An arginine on a helix of the antibiotic biosynthesis monooxygenase from the Terrabacteria group stood at the centre of the site, with other arginines along the same helix and a stretch of β-sheet nearby. A nanobody (VHH) directed at this surface was altered in successive rounds, each applying script-chosen substitutions to the working design, the best obtained so far. All structures and binding outcomes described here were predicted by computation, and none was measured in an assay.

Target sequence: MYGLHGRIVATPGGGDALVALLLEGADGLADMESCRLYVISRDLKDPDAAWITEVWTDRAAHDASLKDERVREVIRRARPLIASMSDSMELVPVGGKGL

Starting nanobody: EVKLVESGGGLVQPGGSLRLSCAASGSDGIFYIMGWYRQTPGKQRDLVADIYLDGVTYYGDSVKGRFTISRDNTKNTVYLQMNSLKPEDTAVYYCYGMYRSYNFYWGQGTQVTVSS

Predicted starting complex, target first:
């Protein structure tokens, strides 16, 4: 399995709009069985920051999702709302509840 | 450290042309998406054009047919050819790139002014 974990900070006051857009993106992934987990979380210490945790069957499945026009549409709409981001962590999920 | 540096902005008359360039510097990487946004004072950044690693392009409605985006993957550079420029194209143009998932980078911007 292939995992990603990253933090995105919205423009000031834009956290709610960013989270709403990320959730719309997650809904678009509902029919992708290769996406095993897609969790959007608010940062408790920063109302404009969100965390995203993803698990895919493999890296190729994740990379293929970036060619999906529904995914690209959400990314295009999200970019103006993003002030900064940390480098994402690439991970090898080894198991756990919910997978 | 990855940085994006824009060039090619300036003052041009209506109907004129400009070509913007944006080069990635710092650590080498594969940018899955590169593109351009523009911003006028008091407004959010608006999409101008995207180009994807597989060569697919996307254009904002207001620039379709007038602007052409291209990329040179060997140089990590994206270009925006702007033709038939109008006063409403006046803005700061920002290069952006997505390096891996969630690694979005913005350039510092270059001013484009279309005026007599």
């Amino acid at each position: 399995m292939y995992g990603l974990h990253g933090r995105i900070v919205a423009t000031p006051g834009g956290g709610d709009a960013l989270v709403a857009l990320l959730l719309e993106g997650a809904d678009g992934l509902a029919d992708m069985e290769s996406c095993r987990l897609y969790v959007i979380s608010r940062d408790l210490k920063d109302p404009d920051a969100a965390w995203i945790t993803e698990v895919w069957t493999d890296r190729a499945a994740h990379d293929a999702s970036l060619k999906d026009e529904r995914v690209r549409e959400v990314i295009r709409r999200a970019r103006p709302l993003i002030a900064s981001m940390s480098d994402s962590m690439e991970l090898v999920p080894v198991g756990g509840k919910g997978l | 450290e990855v940085k994006l540096v824009e060039s090619g902005g300036g003052l041009v008359q209506p109907g004129g042309s400009l070509r913007l360039s944006c080069a990635a510097s710092g650590s080498d990487g594969i940018f899955y998406i590169m593109g351009w946004y523009r911003q006028t004072p008091g407004k959010q950044r608006d999409l101008v054009a995207d180009i994807y690693l597989d060569g697919v392009t996307y254009y904002g409605d207001s620039v379709k047919g007038r602007f052409t985006i291209s990329r040179d993957n060997t140089k990590n550079t994206v270009y925006l050819q702007m033709n038939s420029l109008k006063p409403e194209d006046t803005a700061v143009y920002y290069c952006y790139g997505m390096y891996r998932s969630y690694n979005f980078y913005w350039g510092q911007g270059t001013q484009v002014t279309v005026s007599s």

Residues were numbered sequentially along each chain, without an antibody scheme. In the starting model the central arginine, target R79, met the binder's framework residues Y37 and W106, D50 of CDR2 and Y96 of CDR3. CDR2 also faced target R72 and R76, while binder Y102 in CDR3 reached the sheet.

Round 1 introduced R100K/Y102T, which came out about level in the prediction, so the starting design was kept. Binder Y102 had packed against target L4 and E54 and hydrogen-bonded to the latter. Threonine retained L4 and formed a backbone hydrogen bond with target S88, while binder S101 gained contacts with target H62 and L66, possibly in compensation. Position 100 stayed peripheral.

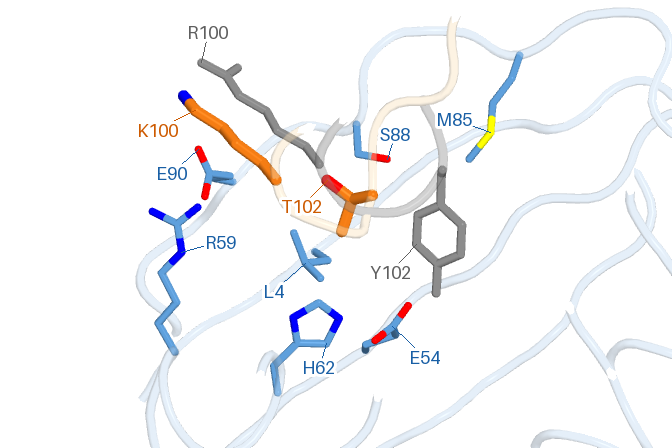
Y102T and R100K near target L4, E54, S88 and E90, with old side chains in gray, new ones in orange and target residues in blue. Here and below, any dashes link polar atoms that lie close in one sampled model; the description keeps to bonds found in a majority of the models.

Y58D/S101G/Y102G, in round 2, was inferior by the score. No reliable pose emerged, but the substitutions removed the tyrosines that had rested on target R76 and on target L4 and E54. Adjacent glycines may also have loosened CDR3.

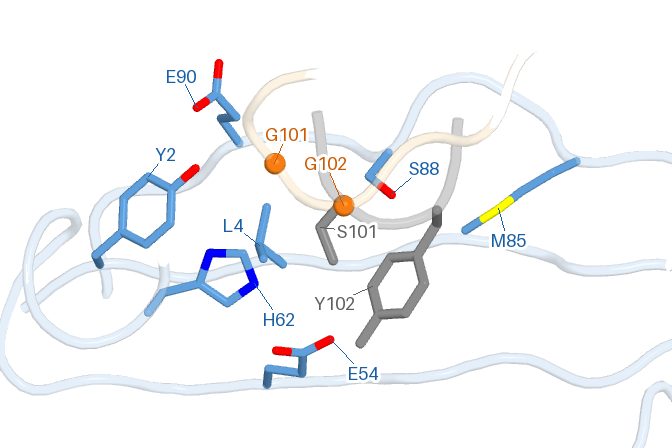
Y102G and S101G, with target L4, E54, H62 and S88.

In round 3, Y52Q/D54S/Y58W came out far behind in the prediction. Binder Y52 had lain against target R72 and hydrogen-bonded to R76, binder D54 had formed a salt bridge with R72, and binder Y58 had covered R76. The variant could not be placed with confidence, so disruption of this arginine-facing surface was only a likely explanation.

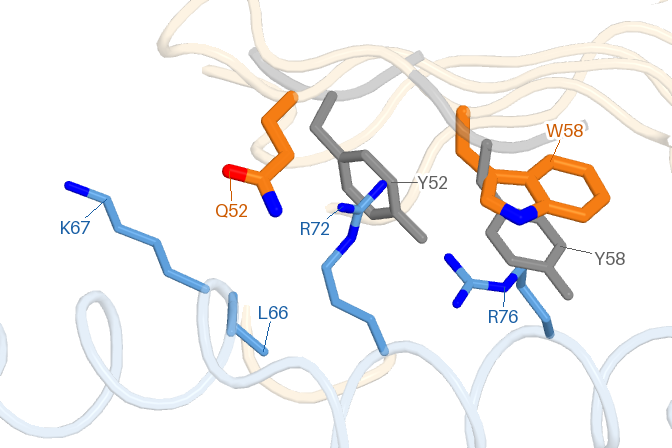
Y52Q and Y58W, with target L66, K67, R72 and R76.

Round 4 tested D50E/D54E/F104M, which was superior by the score and became the working design. Binder E50, one methylene longer than aspartate, formed salt bridges with both target R76 and R79, where D50 had bridged only to R79. Binder E54 kept the pairing with target R72. The flexible M104 preserved the phenylalanine's packing on target I82 and M85 and added R79. Elsewhere, binder Y102 gained target G6 and M85, binder S101 bonded to target H62, and binder M98 left target L66. Greater reach plausibly helped, although no substitution was isolated.

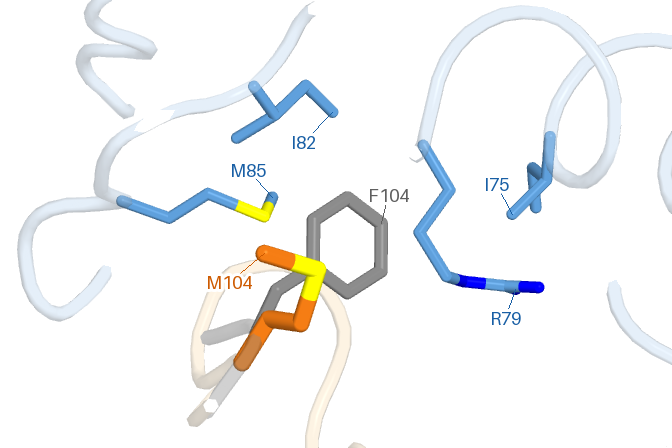
F104M, with target I75, R79, I82 and M85.

With E50V/E54L/Y96F, round 5 was far inferior by the score. The variant, which had no dependable pose, lacked the carboxylates that had paired with target R72, R76 and R79, as well as the binder Y96 hydroxyl available to R79. Hydrophobic replacements presumably offered little to so positive a surface.

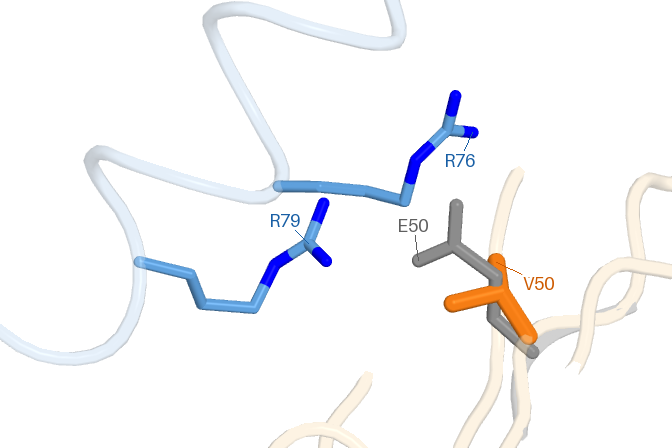
E50V laid onto the earlier design's pose, with target R76 and R79.

M98Q/N103D came out ahead in the prediction in round 6 and was carried forward. Binder M98 had packed against target M85, whereas glutamine only brushed M85 and R79. At binder position 103, contact with target D87 gave way to a hydrogen bond with target S88. These modest changes did not readily explain the gain.

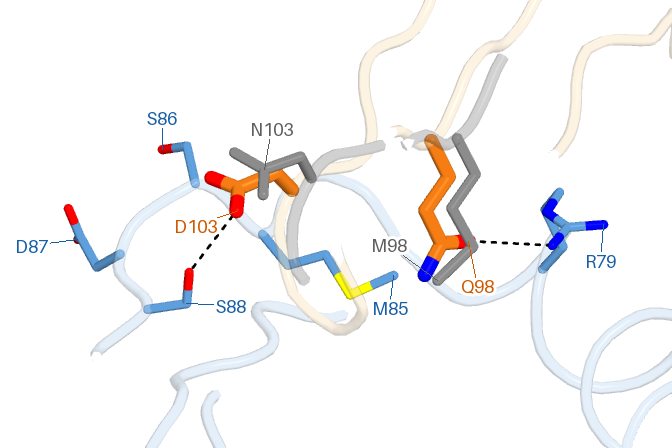
N103D and M98Q, with target R79, M85, D87 and S88.

Round 7 paired Y32L/Y102F, and the variant fell behind in the prediction. Leucine lost the contact that binder Y32 had made with target L66. Binder Y102 by then occupied a pocket formed by target L4, G6, I8, I52, E54, M85 and S88. Phenylalanine, lacking the hydroxyl, lost the hydrogen bond to target E54 and kept only L4, M85 and S88. Either substitution could have been responsible.

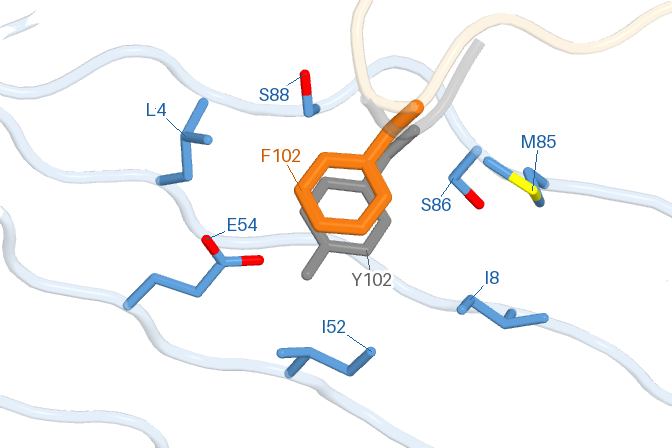
Y102F, with target L4, I8, I52, E54, M85 and S88.

The round 8 variant, E54D/Y102R, was inferior by the score. Binder D54 still paired with target R72. Binder R102 formed a salt bridge with target E54 but gave up the tyrosine's packing on target G6, I8 and I52. A complementary charge may not have repaid the poorer fit, though the shorter acid could also have contributed.

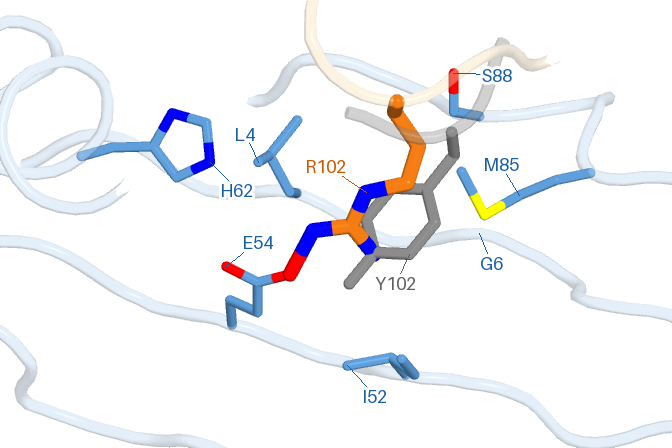
Y102R, with target L4, G6, I52, E54 and M85.

In round 9, the single CDR1 substitution I33S proved superior by the score and entered the working design. Both isoleucine and serine merely grazed target R79, but binder L47 now packed against target R76. A smaller, polar residue may have let its neighbours settle around the arginines, although its own contacts showed no reason for the improvement.

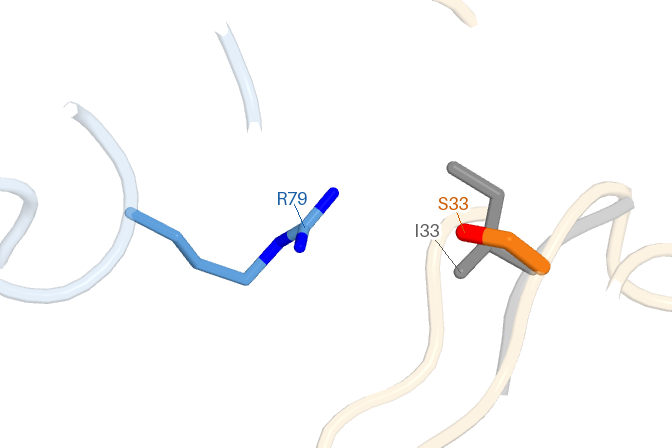
I33S, with target R79.

Y32L alone, in round 10, left the prediction essentially unchanged and was not adopted. Packing on target L66 dwindled to a light touch, and binder Q98 lost a hydrogen bond that it had by then formed with target R79. This tolerance suggested that Y102F had been the costlier part of round 7, albeit in a slightly different background.

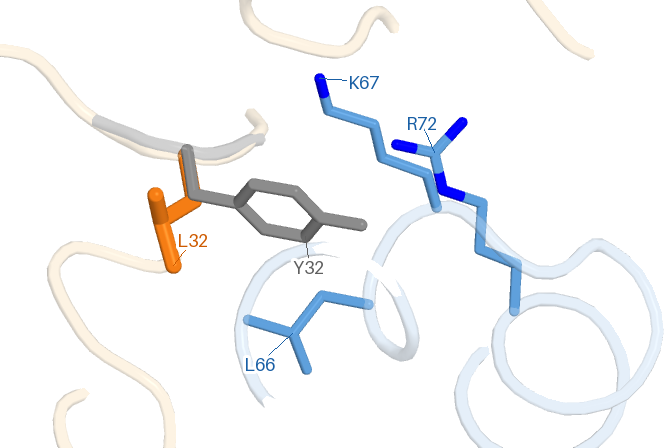
Y32L, with target L66, K67 and R72.

Round 11 combined Y32L/Y96F/Y102Q and roughly tied with the working design, which was retained. Binder L32 again only skimmed target L66. Binder F96 stayed against target R79 without hydrogen-bonding to it, and R79 also lost its bond to binder Y37 while gaining one to S33. Binder Q102 packed less widely than tyrosine but bonded to target E54 and the backbone of target G6 and I52. An uncharged amide thus appeared able to satisfy the pocket's polar groups.

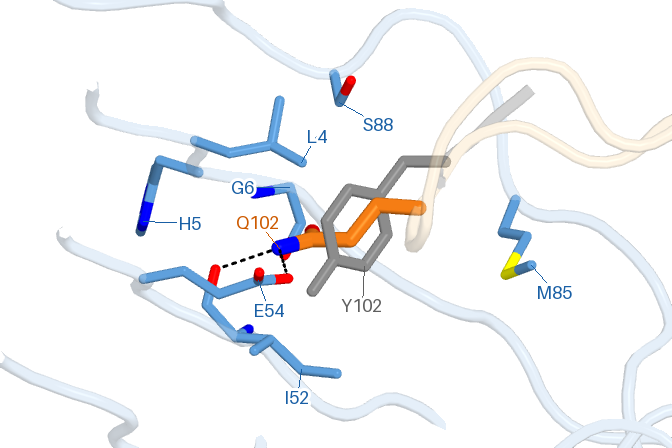
Y102Q, with target L4, G6, I52 and E54.

Y96A/S101R/Y102G put round 12 far behind in the prediction. Alanine scarcely reached target R79, arginine lost the serine's hydrogen bond to target H62, and glycine left the sheet pocket vacant. Binder Y37 also lost its bond to target R79, and binder E50 its salt bridge to target R76. Weakening the helix and sheet contacts together probably accounted for the size of the drop.

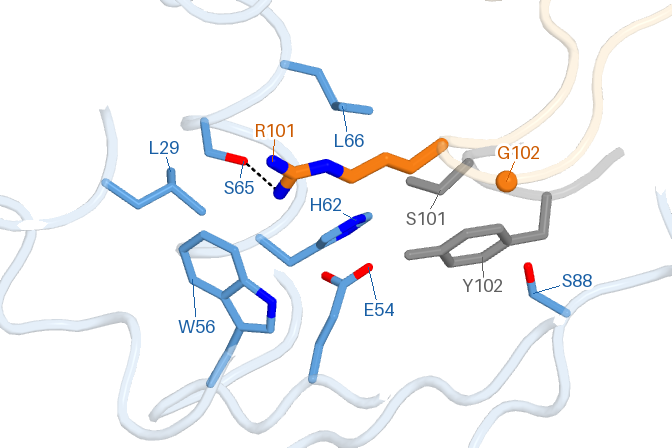
Y102G and S101R, with target E54, H62, L66 and S88.

For S33G/Y58V, in round 13, the score hardly moved, and the working design stood. Glycine gave up a marginal contact with target R79, which also lost its contacts with binder Q98 and M104. Valine packed against target R76 as the tyrosine had, suggesting that binder position 58 did not require a ring.

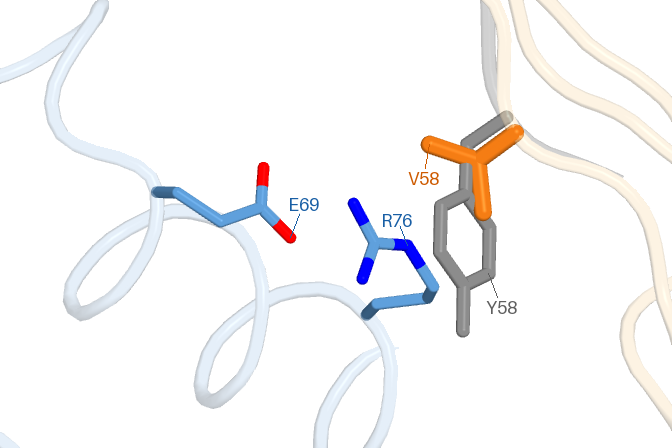
Y58V, with target E69 and R76.

Round 14 brought V56S/Y58D/Y96E, which was inferior by the score. Binder S56 gained a hydrogen bond to target R72, and the acids replacing the tyrosines formed salt bridges with target R76 and R79. However, binder D58 lay near the like charge of target E69, binder E50 lost its hold on R76, and binder Y37 its bond to R79. The new pairs seemed to displace existing interactions instead of adding to them.

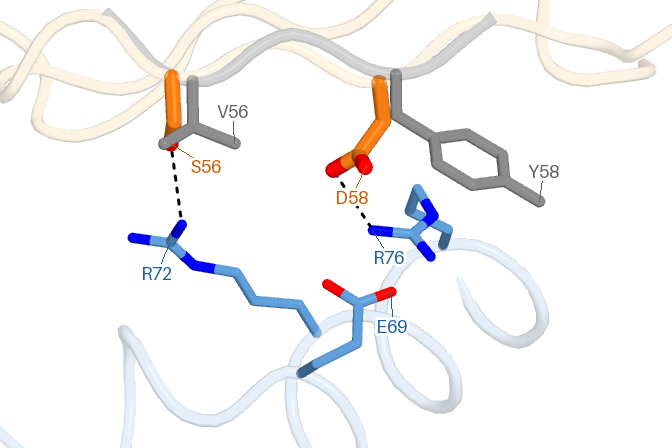
Y58D and V56S, with target E69, R72 and R76.

In round 15, Y32R/Y96R/S101V was inferior by a wide margin in the score. Binder R32 left target L66, and binder V101 touched target H62 without the serine's hydrogen bond. Binder R96 placed a positive charge beside target R79, while binder Y37 lost its hydrogen bonds to the helix and L47 its packing there. Repulsion was a plausible cause, though it was not tested separately.

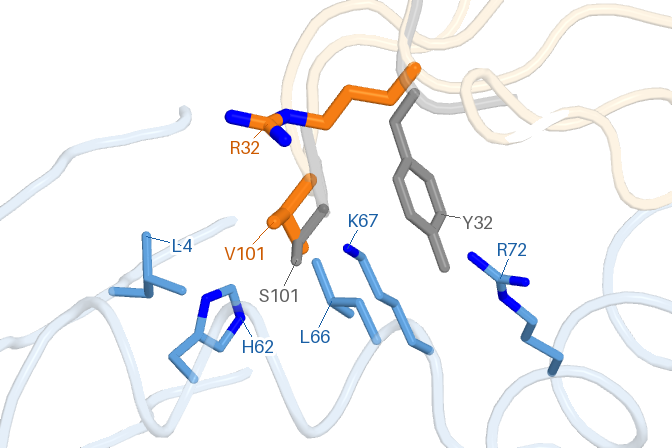
S101V and Y32R, with target H62, L66, K67 and R72.

The substitutions of round 16, E50Y/Y96V, came out far behind in the prediction. Binder Y50 rested on target R79 but could not replace the glutamate's salt bridges to R76 and R79, and the short V96 lost the tyrosine's hold on R79. Binder Y37 again lost its hydrogen bonds, consistent with a broader unravelling around the central arginine.

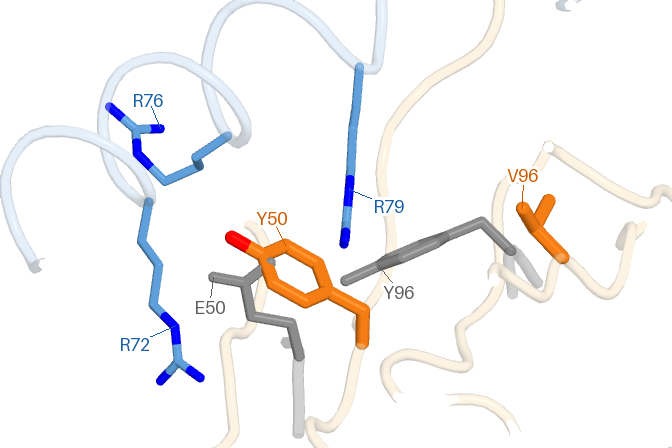
E50Y and Y96V, with target R72, R76 and R79.

Round 17 examined Y32A, which was about even by the score and was not kept. Alanine had no lasting contact with the target, and binder Q44 and M104 lost packing on target P80 and R79, respectively. As with leucine, the result implied that the tyrosine's contact with target L66 contributed little.

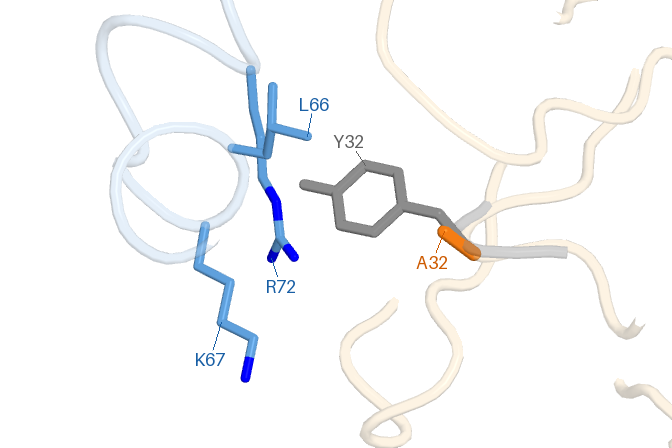
Y32A, with target L66, K67 and R72.

The best design overall was that of round 9, carrying I33S/D50E/D54E/M98Q/N103D/F104M. It was far superior to the start by the score, and its interface was predicted with confidence.

Final nanobody: EVKLVESGGGLVQPGGSLRLSCAASGSDGIFYSMGWYRQTPGKQRDLVAEIYLEGVTYYGDSVKGRFTISRDNTKNTVYLQMNSLKPEDTAVYYCYGQYRSYDMYWGQGTQVTVSS

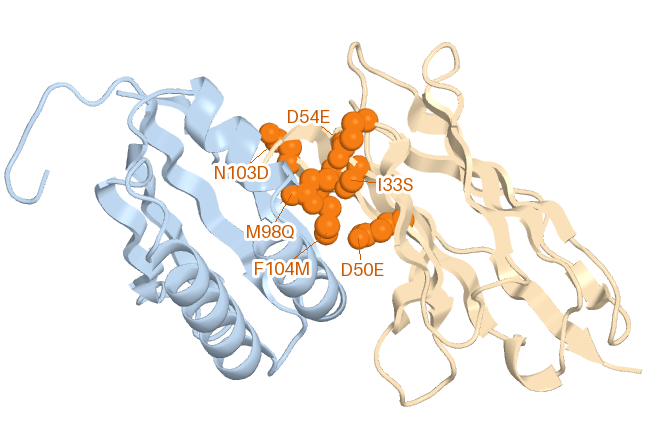
The final complex, with the target in pale blue, the binder in pale orange and side chains that differ from the start as orange spheres.

Taken together, the predictions favored a binder that met the target's helical arginines with a few well-placed acids amid aromatic packing. Glutamate at binder position 50 bridged target R76 and R79, and glutamate at binder position 54 paired with target R72. Binder Y37, Y96, Q98, M104 and W106 surrounded R79, and serine was preferred to isoleucine at nearby position 33. Position 96 appeared to need an aromatic ring, since every variant without one fell behind, although each carried other substitutions. On the sheet, the predictions favored an uncharged, polar residue at binder position 102: tyrosine filled the pocket, while glutamine and threonine were tolerated in combination. Beside it, binder S101 supplied a hydrogen bond to target H62. Binder position 32 was permissive, and 58 accepted valine. The features to avoid, all inferred from combined substitutions, were loss of the CDR2 acids, positive charge beside target R79, additional acid near target E69, and glycine, phenylalanine or arginine in the sheet pocket.